# Designing a minibinder for a Nocardia DUF222 protein

The target is a DUF222 domain-containing protein from Nocardia jejuensis. The binding site lies near the C-terminal end of the sequence shown, on helices and their adjoining loops.

Target sequence: MSTTAGAALAAAVDALLCTTLSELPEASIVEMMREIETSERRLAVMWNRLIVQVEERSMPQHAGVRSAVRFLEDTLRISHIEAFSRFKAAQQLGTWHEVSGRELPPLLPHTAKAQEAGEISRDHARMIGKIYTRLPHGVSPELKAEAEQLMAEHSR

The 81-residue minibinder meets this site with its first and third helices.

Starting binder: MDEEEKKEKKRSKALKQIFTLVITSIVAIKDGDEELFDKMIDELREIEKKTGDEDLKEFVERIIESLERRWEEAKRRRRRR

Co-folded model of the target and the binder:
């Protein structure tokens, strides 16, 4: 459990909130917007990882609720739509584990990599995931991976 | 049924169509089939033109750019005597 990393994040946010924006040139405003957006995109990776822990450790059952989605709603005080969206993202983009404890690559490895780099928005990653679930069974795994890689490719 | 439900159904149908065009385009790239590739790009541009969904429009445009980049790379790697 890393309360040290969480404290560092909070301190960084505090520093941002203390910045006097009226003294910054327009270019610095744009740069700050880009930095915040990139960071928010990268934080989605941590949500995926945390939700993997919630599901793999049966934390909803230990808390007396029947599903990870409900657990997220109750714990974070977010809507069902938002909780479901975060859970679906974790299913497709998270690093799950075998019974042996060995890490499994994400179902959408190229999209997950782009997310970790802050190169893909949450909405874009969700569209790729929706398209992927509509793949016919006759499409080879290699072709599916190529299509996923192509759709995850973006310039910032 | 209201207009929001109709809009979501139309978006879902477009996503399904985009998938088919992407897969076919990749096959065309592998086969060096320029006529099929050009046709698939044209169909993607039709979706881009027809949609009122700005997020989908931007998504399709980026897909086309990626496909064209891969086509040019594949073309450079093919050797002919």
């Amino acid at each position: 459990m890393s309360t040290t990393a969480g404290a560092a994040l909070a301190a960084a946010v505090d520093a941002l909130l203390c910045t006097t924006l009226s003294e910054l040139p327009e270019a610095s405003i744009v740069e700050m917007m880009r930095e915040i957006e990139t960071s928010e995109r990268r934080l989605a990776v941590m949500w995926n990882r945390l939700i993997v822990q919630v599901e793999e450790r049966s934390m909803p059952q230990h808390a007396g609720v029947r599903s990870a989605v409900r657990f997220l709603e109750d714990t974070l005080r977010i809507s069902h739509i938002e909780a479901f969206s975060r859970f679906k993202a974790a299913q497709q983009l998270g690093t799950w584990h075998e019974v042996s404890g060995r890490e499994l690559p994400p179902l959408l490895p190229h999209t997950a990599k782009a997310q970790e780099a802050g190169e893909i928005s949450r909405d874009h990653a969700r569209m790729i995931g929706k398209i992927y679930t509509r793949l016919p069974h006759g499409v080879s795994p290699e072709l599916k991976a190529e299509a996923e890689q192509l759709m995850a490719e973006h310039s910032r | 049924m209201d207009e929001e439900e109709k809009k979501e159904k139309k978006r879902s149908k477009a996503l399904k169509q985009i998938f088919t065009l992407v897969i076919t385009s990749i096959v065309a790239i592998k086969d060096g089939d320029e006529e099929l590739f050009d046709k698939m790009i044209d169909e993607l541009r039709e979706i881009e033109k027809k949609t009122g969904d700005e997020d989908l429009k931007e998504f399709v445009e980026r897909i086309i750019e990626s496909l064209e980049r891969r086509w040019e790379e594949a073309k450079r790697r093919r050797r002919r005597r």

All structures and affinity effects here are computed predictions, not laboratory measurements. Each variant is compared with its parent sequence, the best design up to that point.

## Helix 3 and the polar rim

Problem: What does F59Y, which adds a hydroxyl to a helix 3 ring, do?

Solution: Predicted affinity is about the same, so the parent sequence stays. Binder Phe59 rests on target Met127, Ile128 and Ile131. In a shifted pose, Tyr59 instead hydrogen-bonds to target His124 and the Met151 backbone. Gains and losses appear to cancel.

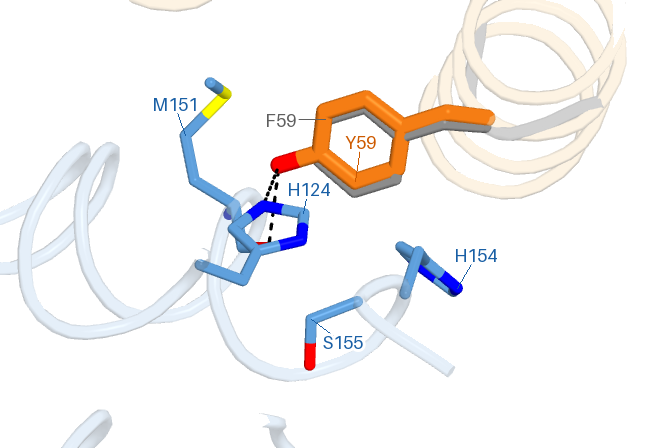
F59Y, with the old side chain (gray) overlaid on the pose of the new (orange), near target His124, Met151, His154 and Ser155 (blue). Each close-up shows one of several predicted models, with close polar atoms joined by dashes; the text counts only contacts that most of the models share.

Problem: How does R62K, one turn along helix 3, compare?

Solution: Affinity is expected to hold steady, and the change is not kept. Binder Arg62 lies against target His154 and hydrogen-bonds to it, while Lys62 only grazes target His124. The arginine's contacts seem dispensable here.

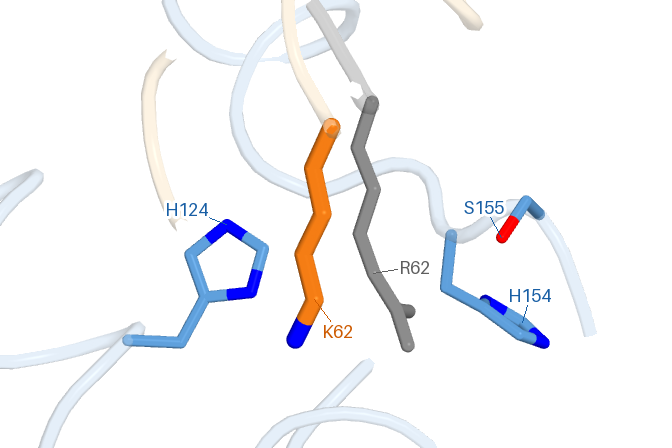
R62K beside target His124, His154 and Ser155.

Problem: What follows from R11Y on helix 1?

Solution: This change is expected to enhance affinity and enters the parent sequence. Binder Arg11 sits near the likewise positive target Arg126, whereas Tyr11 just brushes target Met127 and Lys130. Relief of repulsion is the likely benefit, even though binder Glu8 loses its salt bridge to Lys130.

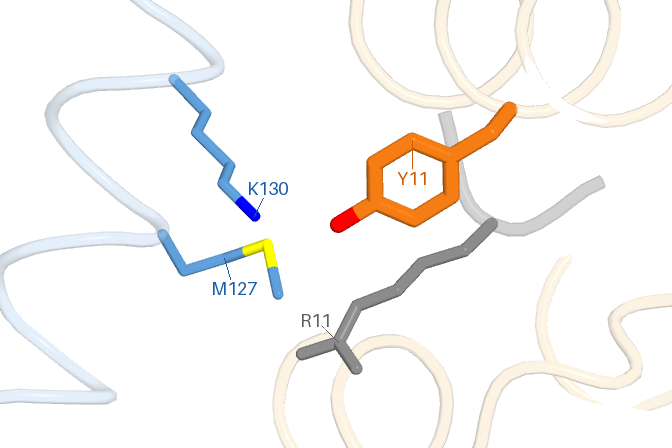
R11Y with target Met127 and Lys130.

Problem: What happens with T20R+S66R+L67N+R69K, spanning both helices?

Solution: The combination is expected to reduce affinity greatly and is dropped. In the parent sequence, Ser66 and Leu67 touch target Leu150, Ser66 and Arg69 bond with target Glu153, and Thr20 has no consistent partner. The variant cannot be placed reliably. Losing nonpolar cover over Leu150 may contribute, but no single change can be blamed.

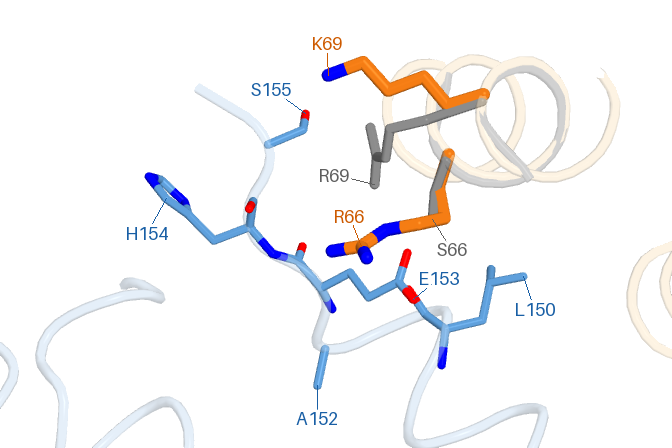
S66R and R69K, overlaid on the parent pose, near target Leu150, Glu153 and His154.

Problem: Does K30R, which preserves a positive charge on helix 1, matter?

Solution: It is expected to reduce affinity, so Lys30 stays. Either side chain forms a salt bridge with target Glu146, and binder Arg70 gains one with it too. These contacts do not explain the decline.

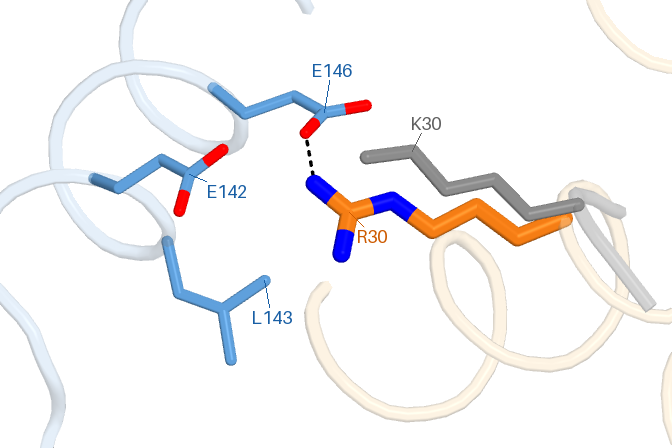
R30 of the K30R variant beside target Glu142, Leu143 and Glu146.

## The surfaces facing target Ile131 and Leu150

Problem: How does L15Y+S66Y, placing a tyrosine on each helix, fare?

Solution: A large reduction in affinity is expected, and the pair is discarded. Binder Leu15 originally nestles against target Lys130, Ile131 and Arg134, and Ser66 against target Leu150 and Glu153. No dependable pose emerges for the variant. Either bulky, hydroxyl-bearing ring might fit poorly.

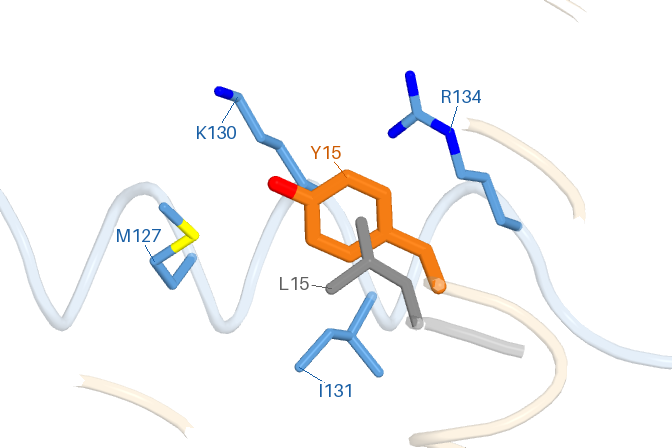
L15Y among target Met127, Lys130, Ile131 and Arg134.

Problem: What is the effect of shortening a helix 3 side chain with I63V?

Solution: Modelled affinity hardly moves, and Ile63 remains. The isoleucine presses on target Leu150 and Met151, which valine scarcely reaches. Close packing here seems to add little in this pose.

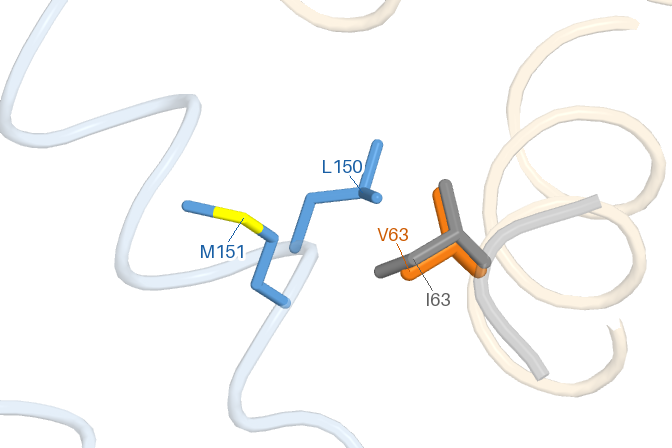
I63V opposite target Leu150 and Met151.

Problem: What does S12N+F19Y+V22T+F59Y do across the two helices?

Solution: It is expected to reduce affinity sharply and is set aside. In the parent sequence, Ser12 hydrogen-bonds to target Arg134, while Phe19, Val22 and Phe59 together cover nonpolar target residues including Ile131, Ala147 and Met151. The variant's pose is uncertain. Burying several hydroxyls could be costly, although F59Y alone is neutral in the starting design.

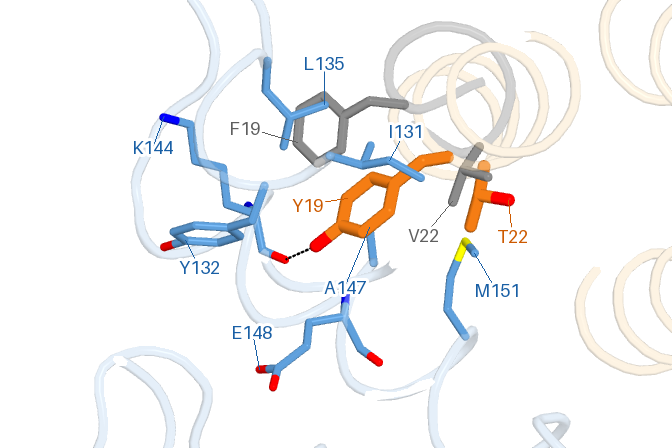
F19Y and V22T near target Ile131, Leu135, Ala147 and Met151.

Problem: How does the site respond to a positive charge from L15K on helix 1?

Solution: The change is expected to reduce affinity substantially and is not kept. Like leucine, binder Lys15 touches target Lys130 and Ile131, but it brings its charge close to that of Lys130. Repulsion is a plausible cause, and binder Ile63 also loses contact with target Leu150.

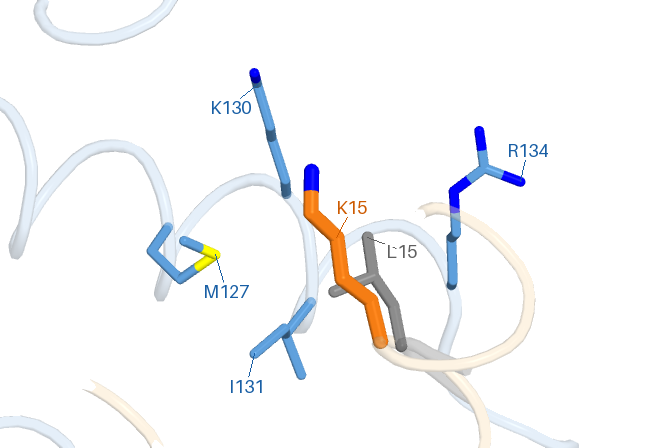
L15K alongside target Met127, Lys130, Ile131 and Arg134.

Problem: What about removing the neighbouring charge with K16L?

Solution: No appreciable affinity difference is predicted, so the parent sequence stands. Binder Lys16 leans on target Arg134, and Leu16 also reaches Ile131. The pose shifts, bringing binder Ile18 onto target Met151 but taking binder Phe59 off target Met127 and Ile128, apparently an even trade.

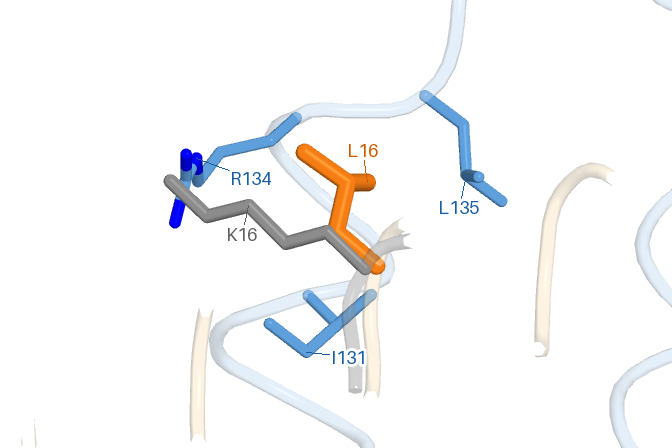
K16L, with the old binder overlaid on the new pose, near target Ile131, Arg134 and Leu135.

Problem: What results from L15E+V27S, both on helix 1?

Solution: Together they are expected to enhance affinity, and both are carried forward. Binder Glu15 keeps leucine's contacts with target Lys130 and Ile131, though not Arg134, while neither residue at position 27 engages the target consistently. A negative charge may suit this positive neighbourhood, consistent with the L15K result. However, Glu15 shows no salt bridge, and neither change is tested alone.

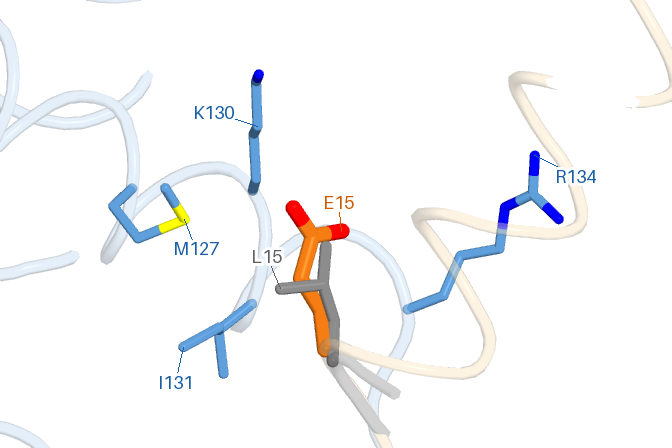
L15E facing target Met127, Lys130, Ile131 and Arg134.

Problem: What if E15F replaces that glutamate with an aromatic ring?

Solution: Enhanced affinity is expected, making this the parent sequence. The pose shifts, and binder Phe15 leaves target Lys130 to lie against His124, Met127, Ile128, Ile131 and Met151. Binder Tyr11 now hydrogen-bonds to target His124. Burying the ring probably offers more than a charge does. The earlier Tyr15 variant is no clean comparison, since it also carries S66Y.

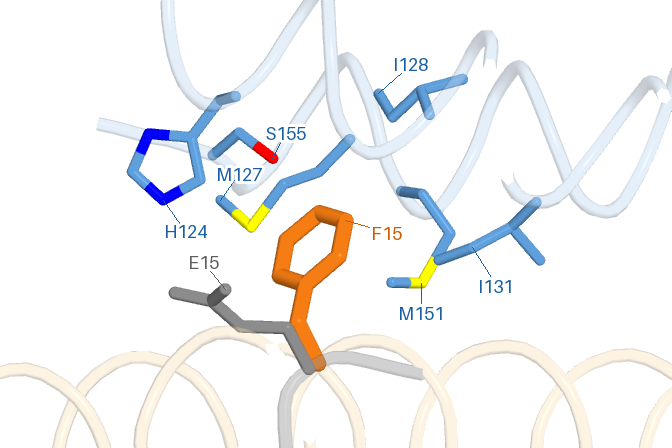
E15F, with the old binder overlaid on the new pose, among target His124, Met127, Ile128, Ile131 and Met151.

## Around target Met151 and the flanking loops

Problem: How does V22W+F59V+R62T+S66D, mostly on helix 3, perform?

Solution: The set is expected to reduce affinity severely and is dropped. In the parent sequence, Val22 fits against target Ala147, Leu150 and Met151, while Phe59, Arg62 and Ser66 surround target His154. The variant has no trustworthy pose, so crowding by tryptophan and lost packing around His154 are only possible explanations.

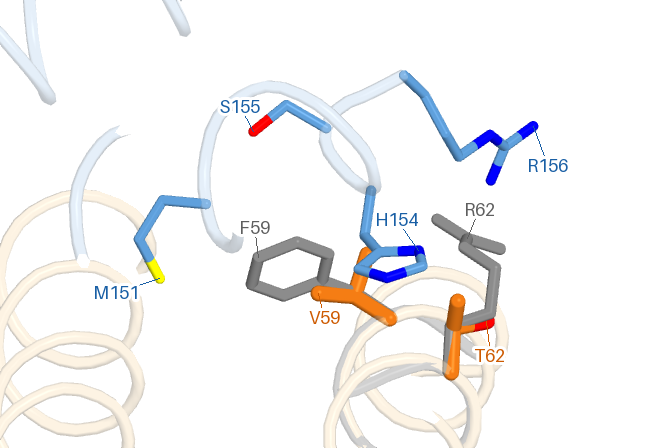
R62T and F59V, overlaid on the parent pose, near target Met151, His154, Ser155 and Arg156.

Problem: What comes of S12E+K16E+I23V+I26L along helix 1?

Solution: This variant is expected to enhance affinity and becomes the parent sequence. Binder Glu12 forms salt bridges with target Arg126 and Lys130, and Glu16 with target Arg134, all absent with Ser12 and Lys16. Binder Val23 retains target Leu135 and Val139 but gives up Leu143 and Ala147, which binder Leu26 still covers while also reaching Leu150. Target Glu146 switches partners from binder Lys30 to Arg70. Charge pairing is a reasonable explanation, though the contributions cannot be separated.

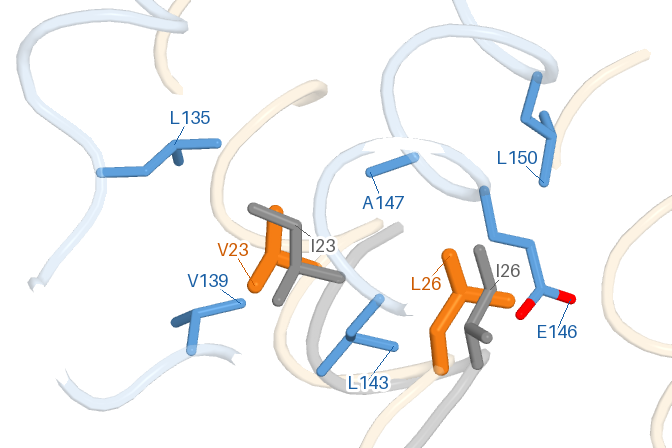
I23V and I26L with target Leu135, Val139, Leu143, Glu146, Ala147 and Leu150.

Problem: What does F19A, in the middle of helix 1's binding face, do?

Solution: Reduced affinity is expected, and Phe19 stays. Its ring spans target Ile128, Ile131, Leu135, Ala147 and Met151. Alanine keeps only Ile131 and Met151, probably leaving this hydrophobic patch underfilled.

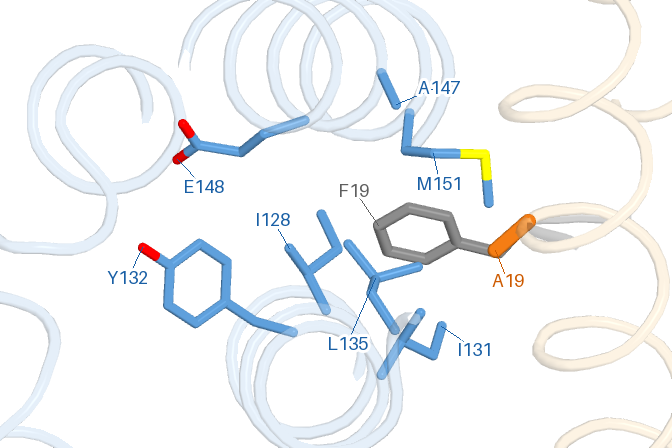
F19A amid target Ile128, Ile131, Leu135, Ala147 and Met151.

Problem: How does F19N+I63A, with a change on each helix, compare?

Solution: The pair is expected to reduce affinity greatly and is not adopted. Binder Asn19 gains a hydrogen bond to target Tyr132 but loses Ile128, Leu135 and Ala147. Binder Ala63 merely skims target Leu150 and His154, where Ile63 makes firm contact. The larger penalty than with F19A could reflect a buried polar group, thinner helix 3 packing, or both.

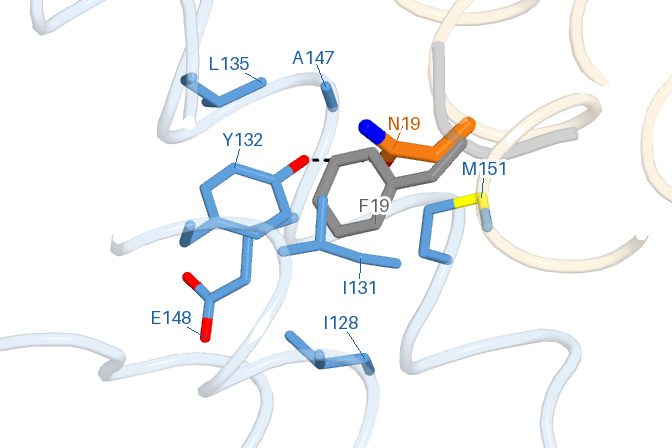
F19N near target Ile131, Tyr132, Leu135 and Met151.

## The whole interface

The best design carries R11Y+S12E+L15F+K16E+I23V+I26L+V27S. These changes are expected to enhance affinity greatly over the start, and the interface is modelled with confidence.

Best binder: MDEEEKKEKKYEKAFEQIFTLVVTSLSAIKDGDEELFDKMIDELREIEKKTGDEDLKEFVERIIESLERRWEEAKRRRRRR

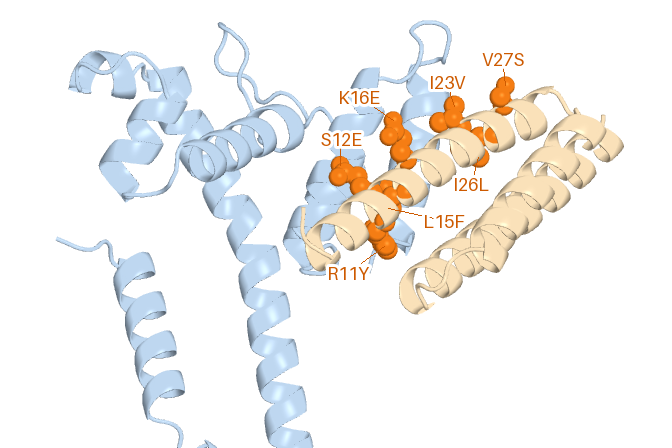
The whole complex, with the target pale blue, the binder pale orange and side chains that differ from the start as orange spheres.

The predictions favor a hydrophobic stripe along binder helix 1. Phe15 and Phe19 supply large nonpolar rings against target Ile128, Ile131 and Met151. Aliphatic side chains at binder positions 22, 23 and 26 extend the stripe across target Leu135, Val139, Leu143, Ala147 and Leu150.

At the rim, the favored design has a neutral tyrosine at position 11 and glutamates at 12 and 16, which pair with target Arg126, Lys130 and Arg134. On helix 3, it keeps Phe59, Ile63 and Leu67 over target Leu150, Met151 and His154, with a small serine at 66. Conservative single changes at 59, 62 and 63 appear tolerated in the earlier designs.

The predictions disfavor positive charge at binder positions 11 and 15, a small or polar residue at 19, and arginine at 30. They also argue against combinations that add polar groups to the hydrophobic face or put bulky residues at 22 or 66, although those variants do not isolate a cause.